# Nanobody design review: an AraC family transcriptional regulator

The target is an AraC family transcriptional regulator from Flavobacterium.

Target sequence: MFLRTEIFPRTILAGNSIKMSFADNRSFELWSGFMPKRKKLANVRRNDLFSLQTYPKGFDFSDATREFTKWAGAAVNPEAEIPEDFKSIEIPEGKYAVFLHVGSGQTAAITFGHIFNHWLPNSGFELDDRPHFEILGAKYKNNDPDSEEEIFIPIR

Starting nanobody, numbered sequentially along its chain: QVQLQESGGGLVQAGGSLRLSCAASGRFDDFAVWGWFRQAPGKEREFVATIFNFFSPKYYTDSVKGRFTISRDNAKNTVYLQMNSLKPDDTAVYYCAANDGFNYFVISEKSYEYWGQGTQVTVSS

The predicted pose of the binder on its target:
């Protein structure tokens, strides 16, 4: 469900990343490695966790075997020292279309399908070349049909 | 009760084309992933193609890549398989499959909860 457009501020994430594809989803491996270590992060700006994707230039979304980078992380203060177990990535300031997903991670693809195959083509917006991400907030529940998360799609 | 129904099979000469359709009934929501599988006489059922709901990414087994195209009609809860440059080795019963969630091995039969009854494709030399 579309919620709003929003200018999201420049944000530094600290976390882990993994290369994967739509056909070879490695999200469980990524989150299983990150979650036990996350308490080592100091100077976290917010309690929410971020699920983030960076796509190479010219990425072909129609090819399920194309590799991209997925991140699991938390927003940190810009000057925070990043522990050696983690890396950082910048979310540049920019405009996003924000959507609510209600459901488990297993049904998230239905929400994404609606966004990209229906909403975005009819919106008058275009994808921008910035990270895509989801914010896993207070209402997020792992593997739960009542879970809520916000999906941020970079638009211009 | 969700049911998948294939159509569009038949007899075709080698080098010809067919378009298979698979429509879902008994639900209004789209699936997270659709797949096509085929089973030749005396062989195990094998993966052919898959399409995901979001971005509509596609994956094909090597033997059909460049000849077959999977596609979706978002409005009709329907998936298609356009089969061009058909070969006698493509002769099989073709099954449509679907699942509500992702599985990390979408080429595996075990990743799909819903299955059609199959449609026969016969390619003559």
């Amino acid at each position: 469900m579309f919620l709003r457009t929003e200018i999201f501020p420049r944000t530094i994430l600290a976390g882990n990343s993994i290369k994967m594809s739509f056909a070879d989803n490695r999200s469980f491996e990524l989150w299983s490695g990150f979650m036990p270590k996350r308490k080592k992060l100091a100077n976290v700006r917010r309690n929410d966790l971020f699920s983030l994707q960076t796509y190479p230039k010219g990425f072909d979304f129609s090819d399920a075997t194309r590799e991209f980078t997925k991140w699991a992380g938390a927003a940190v203060n810009p000057e925070a020292e990043i522990p050696e177990d983690f890396k950082s990535i910048e979310i540049p300031e920019g405009k996003y279309a924000v959507f609510l997903h209600v459901g488990s991670g297993q049904t998230a693809a239905i929400t994404f399908g609606h966004i990209f195959n229906h909403w975005l083509p009819n919106s008058g917006f275009e994808l921008d070349d910035r990270p895509h991400f989801e914010i896993l907030g207070a209402k997020y529940k792992n593997n739960d049909p009542d879970s809520e998360e916000e999906i941020f799609i970079p638009i211009r | 009760q969700v049911q998948l129904q294939e159509s569009g099979g038949g007899l075709v000469q080698a080098g010809g084309s067919l378009r298979l359709s698979c429509a879902a009934s008994g639900r209004f929501d789209d699936f997270a992933v659709w797949g096509w599988f085929r089973q030749a006489p005396g062989k195990e059922r094998e993966f052919v193609a898959t399409i995901f709901n979001f971005f509509s990414p596609k994956y094909y087994t090597d033997s059909v890549k460049g000849r077959f195209t999977i596609s979706r009609d978002n409005a009709k809860n329907t998936v298609y398989l356009q089969m061009n440059s058909l070969k006698p080795d493509d002769t099989a019963v073709y099954y449509c499959a679907a699942n509500d969630g992702f599985n990390y091995f979408v080429i595996s039969e075990k990743s799909y909860e819903y299955w059609g009854q199959g449609t026969q494709v016969t390619v003559s030399s």

All structures and outcomes here are computed, and none has been confirmed by experiment.

## 1. Ser56Leu

With Ser56Leu installed, the nanobody is predicted to be an inferior binder. Ser56 in its CDR2 only grazes target Phe61, Ser62 and Asn117, and the leucine variant cannot be placed reliably on the target. Such light contacts explain little, although a bulkier side chain may disturb the loop. Serine stays.

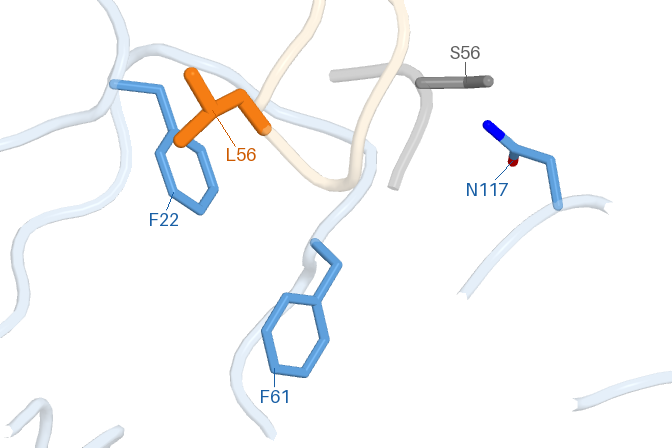
Ser56Leu laid onto the parent pose, with the old side chain gray, the new one orange, and target Phe22, Phe61 and Asn117 blue. The close-ups each come from a single predicted structure, whose polar contacts are dashed; a bond that most other predictions lack is treated as absent in the text.

## 2. Ala32Lys, Asp100Gly and Tyr104Arg

Applied to the parent sequence, Ala32Lys, Asp100Gly and Tyr104Arg disfavor predicted binding and are dropped. All three sit at the fringe: CDR1 Ala32 near target Ala109 and Ile110, CDR3 Asp100 near target Gln106, and CDR3 Tyr104 near target Asp24. No dependable pose emerges. Each edit makes the binder more positive, but the cause remains unresolved.

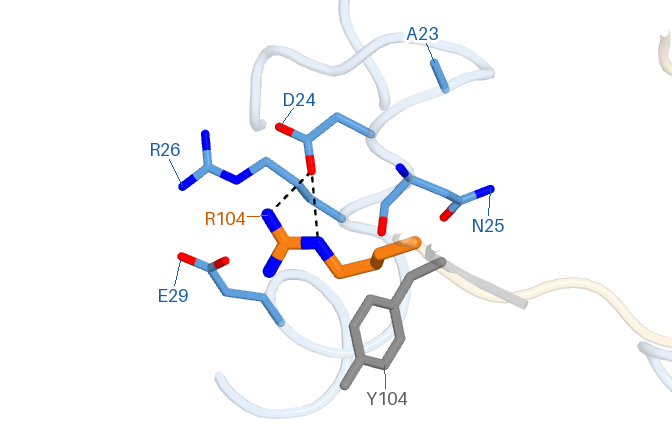
Tyr104Arg with target Ala23, Asp24, Asn25, Arg26 and Glu29.

## 3. Pro57Ala, Phe102Ser and Phe105Arg

Introduced together, Pro57Ala, Phe102Ser and Phe105Arg give improved predicted affinity, and all enter the parent sequence. Binder Ala57 keeps proline's contacts with target Phe22, Ser62 and Ala64 but loses Phe61. In CDR3, position 102 trades packing against target Ala109 for a backbone hydrogen bond to Asn25.

Where binder Phe105 had no stable partner, arginine forms a salt bridge with target Asp24, and neighboring binder Val106 gains a backbone hydrogen bond with target Ala23. Charge pairing plausibly helps anchor CDR3, though this trial cannot separate the edits.

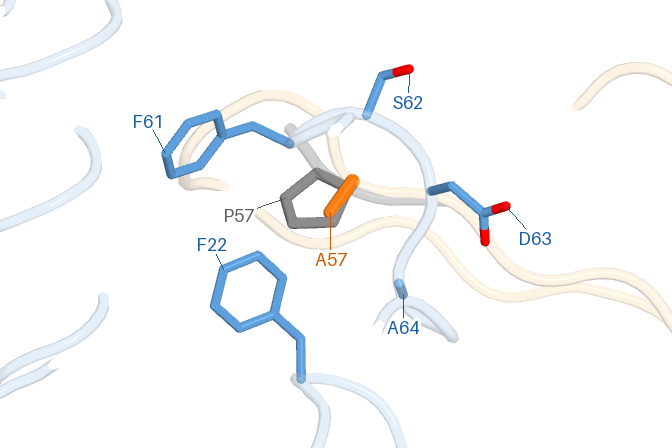
Pro57Ala with target Phe22, Phe61, Ser62, Asp63 and Ala64.

## 4. Ala32Asn, Phe54Ile, Tyr59Trp and Gly101Asn

In the variant carrying Ala32Asn, Phe54Ile, Tyr59Trp and Gly101Asn, predicted recognition is about the same, so the parent sequence stands. Binder Ile54 retains target Phe22 and Phe112 and adds Phe116, suggesting that an aliphatic group can replace the ring. Binder Trp59 covers target Ala23 and Thr65 as tyrosine did. Binder Asn32 now rests against target Ala109, while binder position 101 loses its backbone hydrogen bond with target Gln106. Gains and losses may cancel.

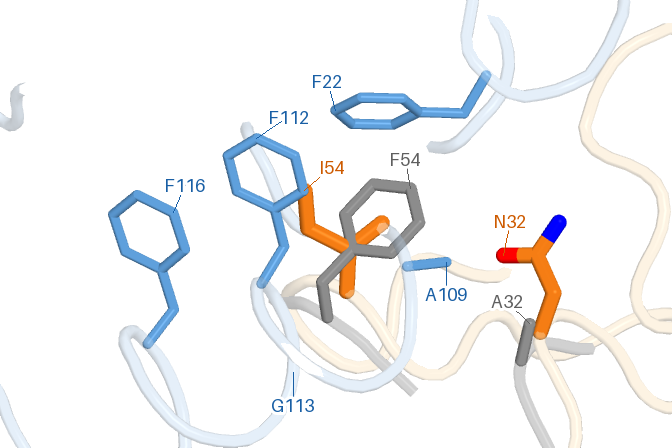
Phe54Ile and Ala32Asn with target Phe22, Ala109, Phe112 and Phe116.

## 5. Phe54Trp and Phe55Val

With Phe54Trp and Phe55Val installed, the binder is expected to be far inferior, and neither is kept. The parent's rings share target Phe22, with position 54 also meeting target Phe112 and position 55 meeting target Phe61 and Phe116. The variant has no trustworthy placement. Enlarging one side chain while shrinking the other may spoil the fit to this aromatic patch, even though both remain hydrophobic.

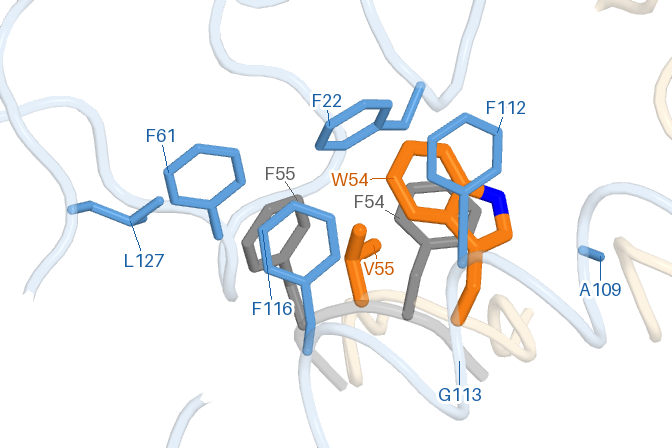
Phe54Trp and Phe55Val with target Phe22, Phe61, Phe112 and Phe116.

## 6. Ala32Val, Phe55Tyr and Ser102Gln

Applied to the parent sequence, Ala32Val, Phe55Tyr and Ser102Gln disfavor modelled binding and are set aside. Packing grows: binder Val32 reaches target Ala109, binder Gln102 adds target Gly105 and Gln106, and binder Tyr55 keeps phenylalanine's partners. However, binder Asn53 loses its backbone hydrogen bond to target Asn117. That loss, or the cost of placing a hydroxyl among nonpolar rings, may outweigh the gains.

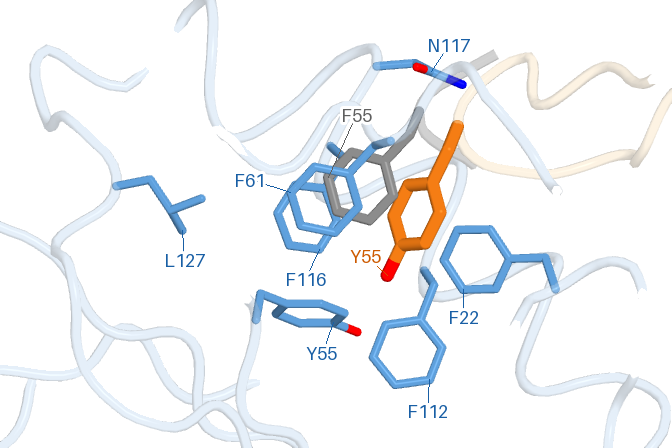
Phe55Tyr with target Phe22, Phe61, Phe116 and Asn117.

## 7. Arg27Gln, Phe52Pro and Ser56Asn

Introducing Arg27Gln, Phe52Pro and Ser56Asn severely compromises predicted affinity, and the parent sequence stays. Binder Arg27 and Ser56 hardly reach the target, whereas binder Phe52 lies against target Phe22, Ala23 and Ala64. The variant's pose is uncertain. Proline removes that aromatic surface and restricts the backbone, making it a plausible but unproven cause.

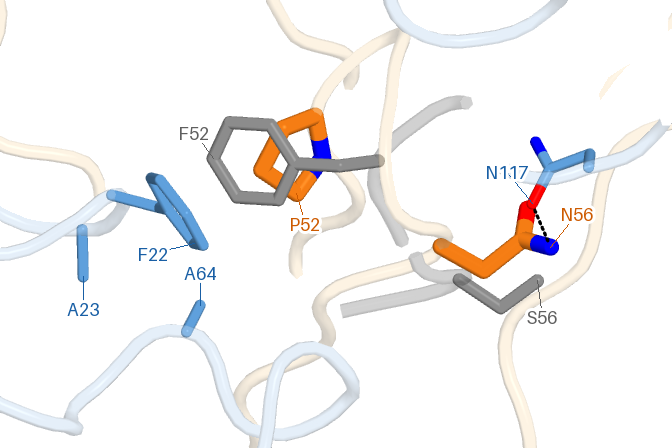
Phe52Pro and Ser56Asn with target Phe22, Ala23, Ala64 and Asn117.

## 8. Phe54Lys, Ala57Asn and Asn103His

In the Phe54Lys, Ala57Asn and Asn103His variant, predicted recognition is much poorer, and the edits are discarded. Binder Phe54 and Ala57 both contact target Phe22 in the parent, while binder Asn103 only skims target Asn25 and Ser27. No reliable complex is obtained. Charged or polar groups may be costly here because the nonpolar patch offers little to replace their bonds to water.

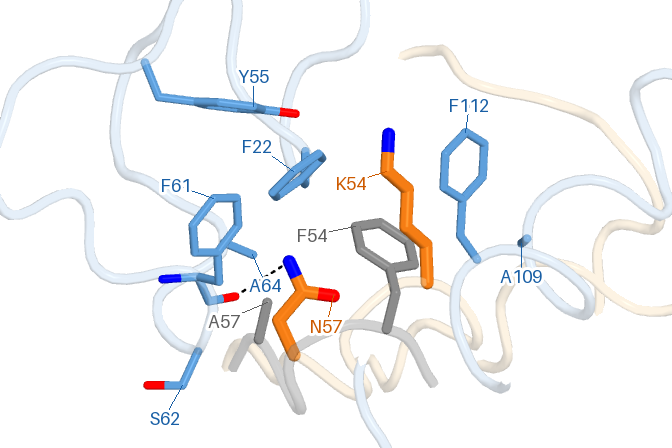
Phe54Lys and Ala57Asn with target Phe22, Ser62, Ala64 and Phe112.

## 9. Asn103Tyr

With Asn103Tyr installed, the nanobody is predicted to be a superior binder and becomes the parent sequence. Where asparagine made only glancing contact, tyrosine lies against target Phe22 and Asn25 and hydrogen bonds to the Phe22 backbone. Binder Tyr104 also gains contact with target Phe28. The benefit belongs to this single edit, probably because the longer side chain supplies both a packing surface and a polar tip.

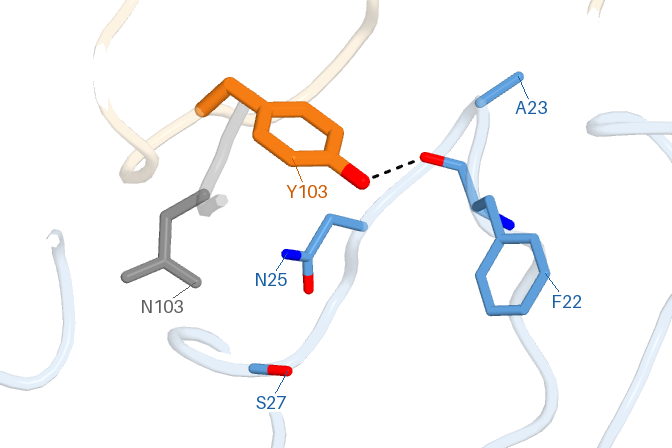
Asn103Tyr with target Phe22, Ala23, Asn25 and Ser27.

## 10. Ser102Pro, Tyr103Asp and Val106Leu

Applied together, Ser102Pro, Tyr103Asp and Val106Leu strongly disfavor predicted binding and are dropped. In the parent, binder Ser102 now meets target Gln106, binder Tyr103 engages target Phe22 and Asn25, and binder Val106 holds target Ala23. The variant finds no convincing pose. Loss of the ring, a new negative charge near target Asp24, or an altered CDR3 shape could each contribute.

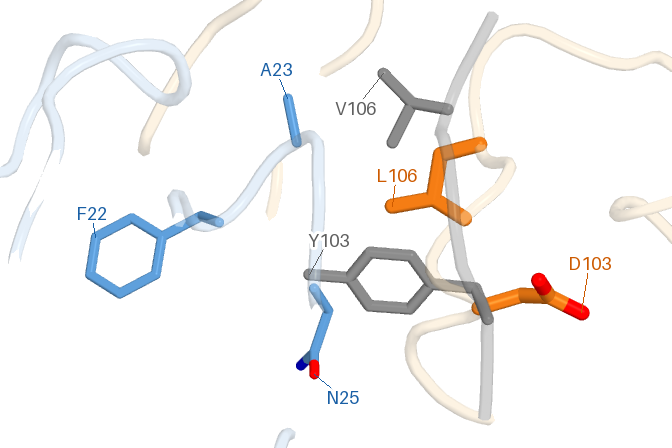
Tyr103Asp and Val106Leu with target Phe22, Ala23 and Asn25.

## 11. Phe52Gln, Ala57Met and Asp100Ile

Introduced into the binder, Phe52Gln, Ala57Met and Asp100Ile greatly compromise computed affinity, and none is retained. Binder Phe52 and Ala57 share target Phe22 and Ala64, while binder Asp100 is peripheral. The new contacts cannot be assigned with confidence, but glutamine may forfeit aromatic packing and methionine may crowd the space that alanine fills.

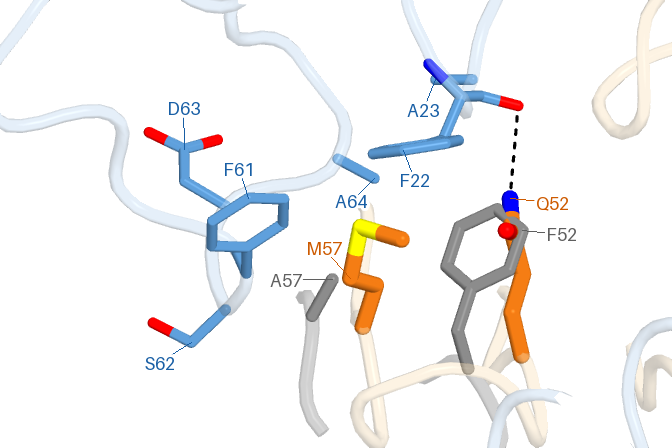
Ala57Met and Phe52Gln with target Phe22, Ala23, Ser62 and Ala64.

## 12. Tyr59His and Tyr104Gln

In the Tyr59His and Tyr104Gln variant, predicted recognition is better, and both edits carry forward. Binder His59 still rests on target Thr65. Binder Gln104 preserves the backbone hydrogen bond with target Asn25 but gives up target Phe28, and binder Phe52 loses target Ala23. These contacts do not explain the gain.

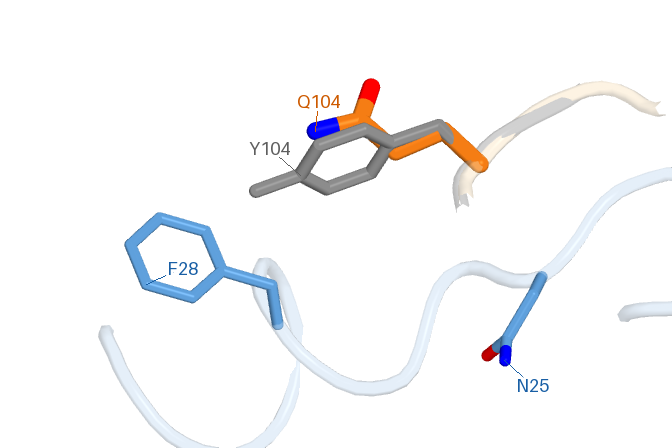
Tyr104Gln with target Asn25 and Phe28.

## 13. Ala57Gly

With Ala57Gly installed, the binder is predicted to be far inferior, so alanine stays. Alanine fits against target Phe22, Ser62 and Ala64, whereas glycine merely brushes target Phe61, Ser62 and Ala64. Binder Phe52 regains target Ala23 without rescuing the design. Removing one methyl group probably leaves a gap and may also make CDR2 too flexible.

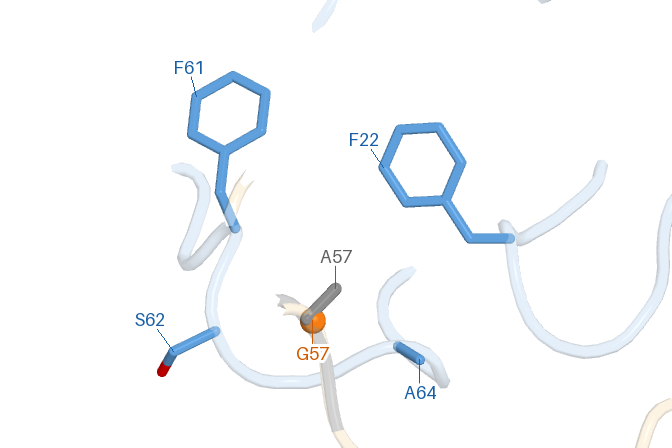
Ala57Gly with target Phe22, Phe61, Ser62 and Ala64.

## 14. Asn53Thr and Ser102Asn

Applied to the parent sequence, Asn53Thr and Ser102Asn are roughly neutral for predicted binding and are not adopted. Binder position 53 exchanges its backbone hydrogen bond to target Asn117 for packing against target Ala109. Target Gln106 loses binder position 102 but gains binder Asp100, and binder Arg105 slips off target Asp24. The interface seems able to absorb these exchanges.

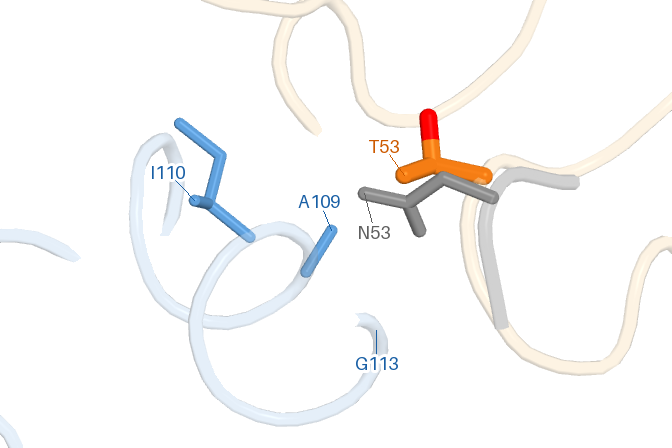
Asn53Thr with target Ala109, Ile110 and Gly113.

## 15. Ala32Leu and Lys58Phe

Introducing Ala32Leu and Lys58Phe compromises predicted affinity, and both are dropped. Binder Lys58 pairs its backbone with those of target Ser62 and Ala64, while binder Ala32 grazes target Ala109. In the variant the pose shifts, neither new residue holds a stable contact, and binder Phe54 leaves target Phe112. Side-chain edits can thus undo backbone pairing, although either one could drive the shift.

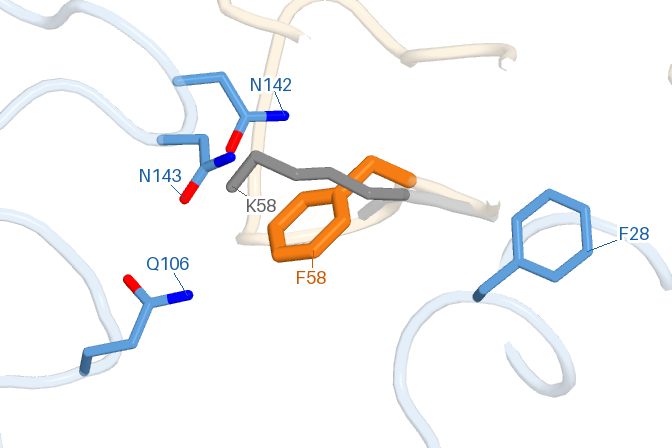
Lys58Phe, with the parent binder laid onto the new pose, and target Phe28, Gln106, Asn142 and Asn143.

## 16. Asn53Gln, Phe54Arg, Asp100Pro and Gln104Thr

In the variant with Asn53Gln, Phe54Arg, Asp100Pro and Gln104Thr, modelled recognition is much poorer, and the parent sequence stands. Binder Arg54 stays against target Phe22 and Phe112 and hydrogen bonds to the target's Gln53, which may not repay burying a charge. The binder's own Gln53 meets target Ala109 and Gly113 but lacks the bond to Asn117. Binder Pro100 remains marginal, and Thr104 keeps its backbone bond. Elsewhere, binder Ala57, Ser102 and Arg105 lose packing, so the damage may be distributed.

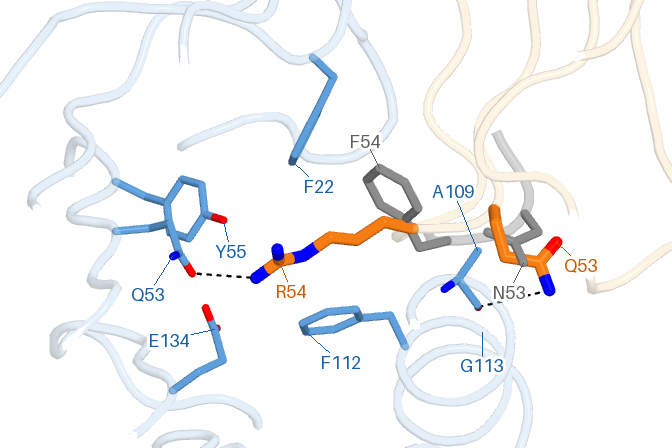
Phe54Arg and Asn53Gln with target Phe22, Gln53, Ala109, Phe112 and Gly113.

## 17. Arg105Phe

With Arg105Phe installed, the binder is expected to be inferior, and arginine stays. Both side chains lie against target Asp24, and binder Phe52 regains target Ala23 in the variant. This reversal isolates one edit from trial 3 and supports arginine's contribution. Attraction to the acidic residue is a likely reason, although the current parent shows no salt bridge there.

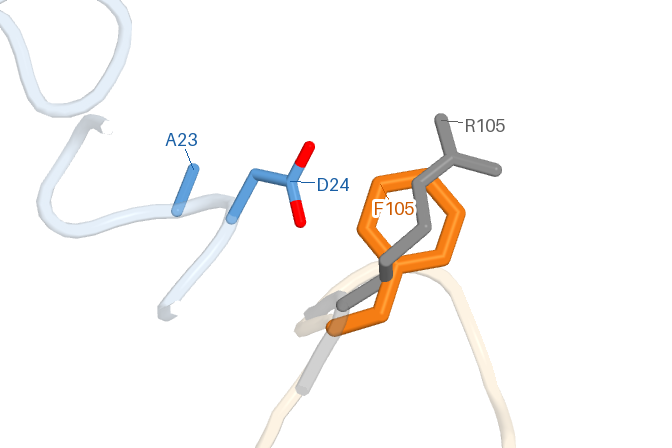
Arg105Phe with target Ala23 and Asp24.

## 18. Asp30Glu, Phe54Val, Phe55Trp and Tyr103Pro

Applied to the parent sequence, Asp30Glu, Phe54Val, Phe55Trp and Tyr103Pro favor predicted binding and are all kept. In CDR1, the longer Glu30 settles against target Ile110. Binder Val54 keeps target Phe112 and trades Phe22 and Ala109 for Phe116. Binder Trp55 retains its aromatic partners and adds a backbone hydrogen bond to target Asn117, which also gains a further bond from binder Asn53.

CDR3 gives up some contact: Pro103 lacks tyrosine's hydrogen bond, and Ser102 and Arg105 leave target Gln106 and Asp24. A smaller residue at 54 beside a larger one at 55 may fit better than the opposite arrangement in trial 5, but no edit is tested alone.

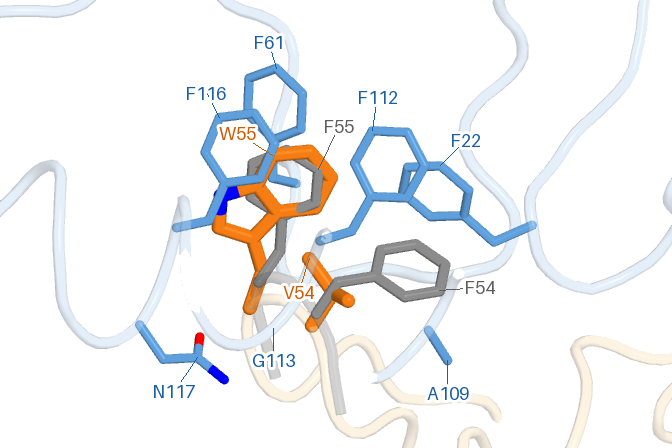
Phe55Trp and Phe54Val with target Phe22, Phe61, Phe112, Phe116 and Asn117.

## What this target wants from a binder

The trial 18 design is the best overall, with predicted binding far better than that of the starting nanobody.

Final sequence: QVQLQESGGGLVQAGGSLRLSCAASGRFDEFAVWGWFRQAPGKEREFVATIFNVWSAKHYTDSVKGRFTISRDNAKNTVYLQMNSLKPDDTAVYYCAANDGSPQRVISEKSYEYWGQGTQVTVSS

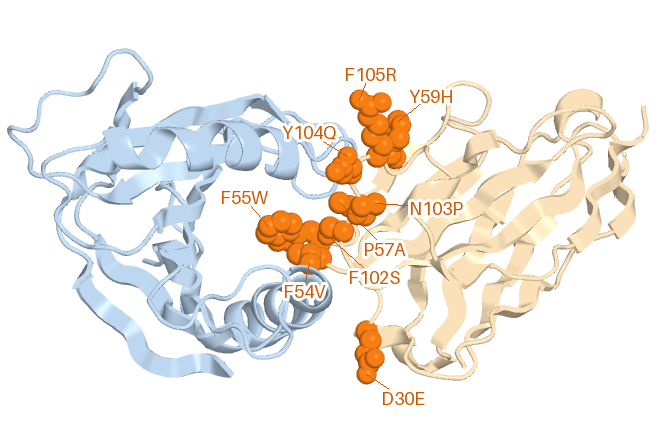
The final complex, with the target pale blue, the binder pale orange and side chains that differ from the start as orange spheres.

The predictions favor a hydrophobic CDR2 against target Phe22, Phe61, Phe112 and Phe116. On the binder, that means phenylalanine at 52, a moderately sized nonpolar residue at 54, a large aromatic at 55 and alanine at 57. Hydrogen bonds frame this patch, from binder positions 53 and 55 to target Asn117 and from the binder Lys58 backbone to target Ser62 and Ala64.

In CDR3, the favored design pairs the backbones of 104 and 106 with target Asn25 and Ala23. Arginine is preferred to phenylalanine at binder position 105, and tyrosine to asparagine at 103, although the best design carries proline there.

Single edits argue against leucine at binder position 56 and glycine at 57. Less directly, combined edits warn against charge or tryptophan at 54, valine or tyrosine at 55, bulkier residues at 57, and replacing Phe52. Extra contacts alone do not reliably improve predicted binding.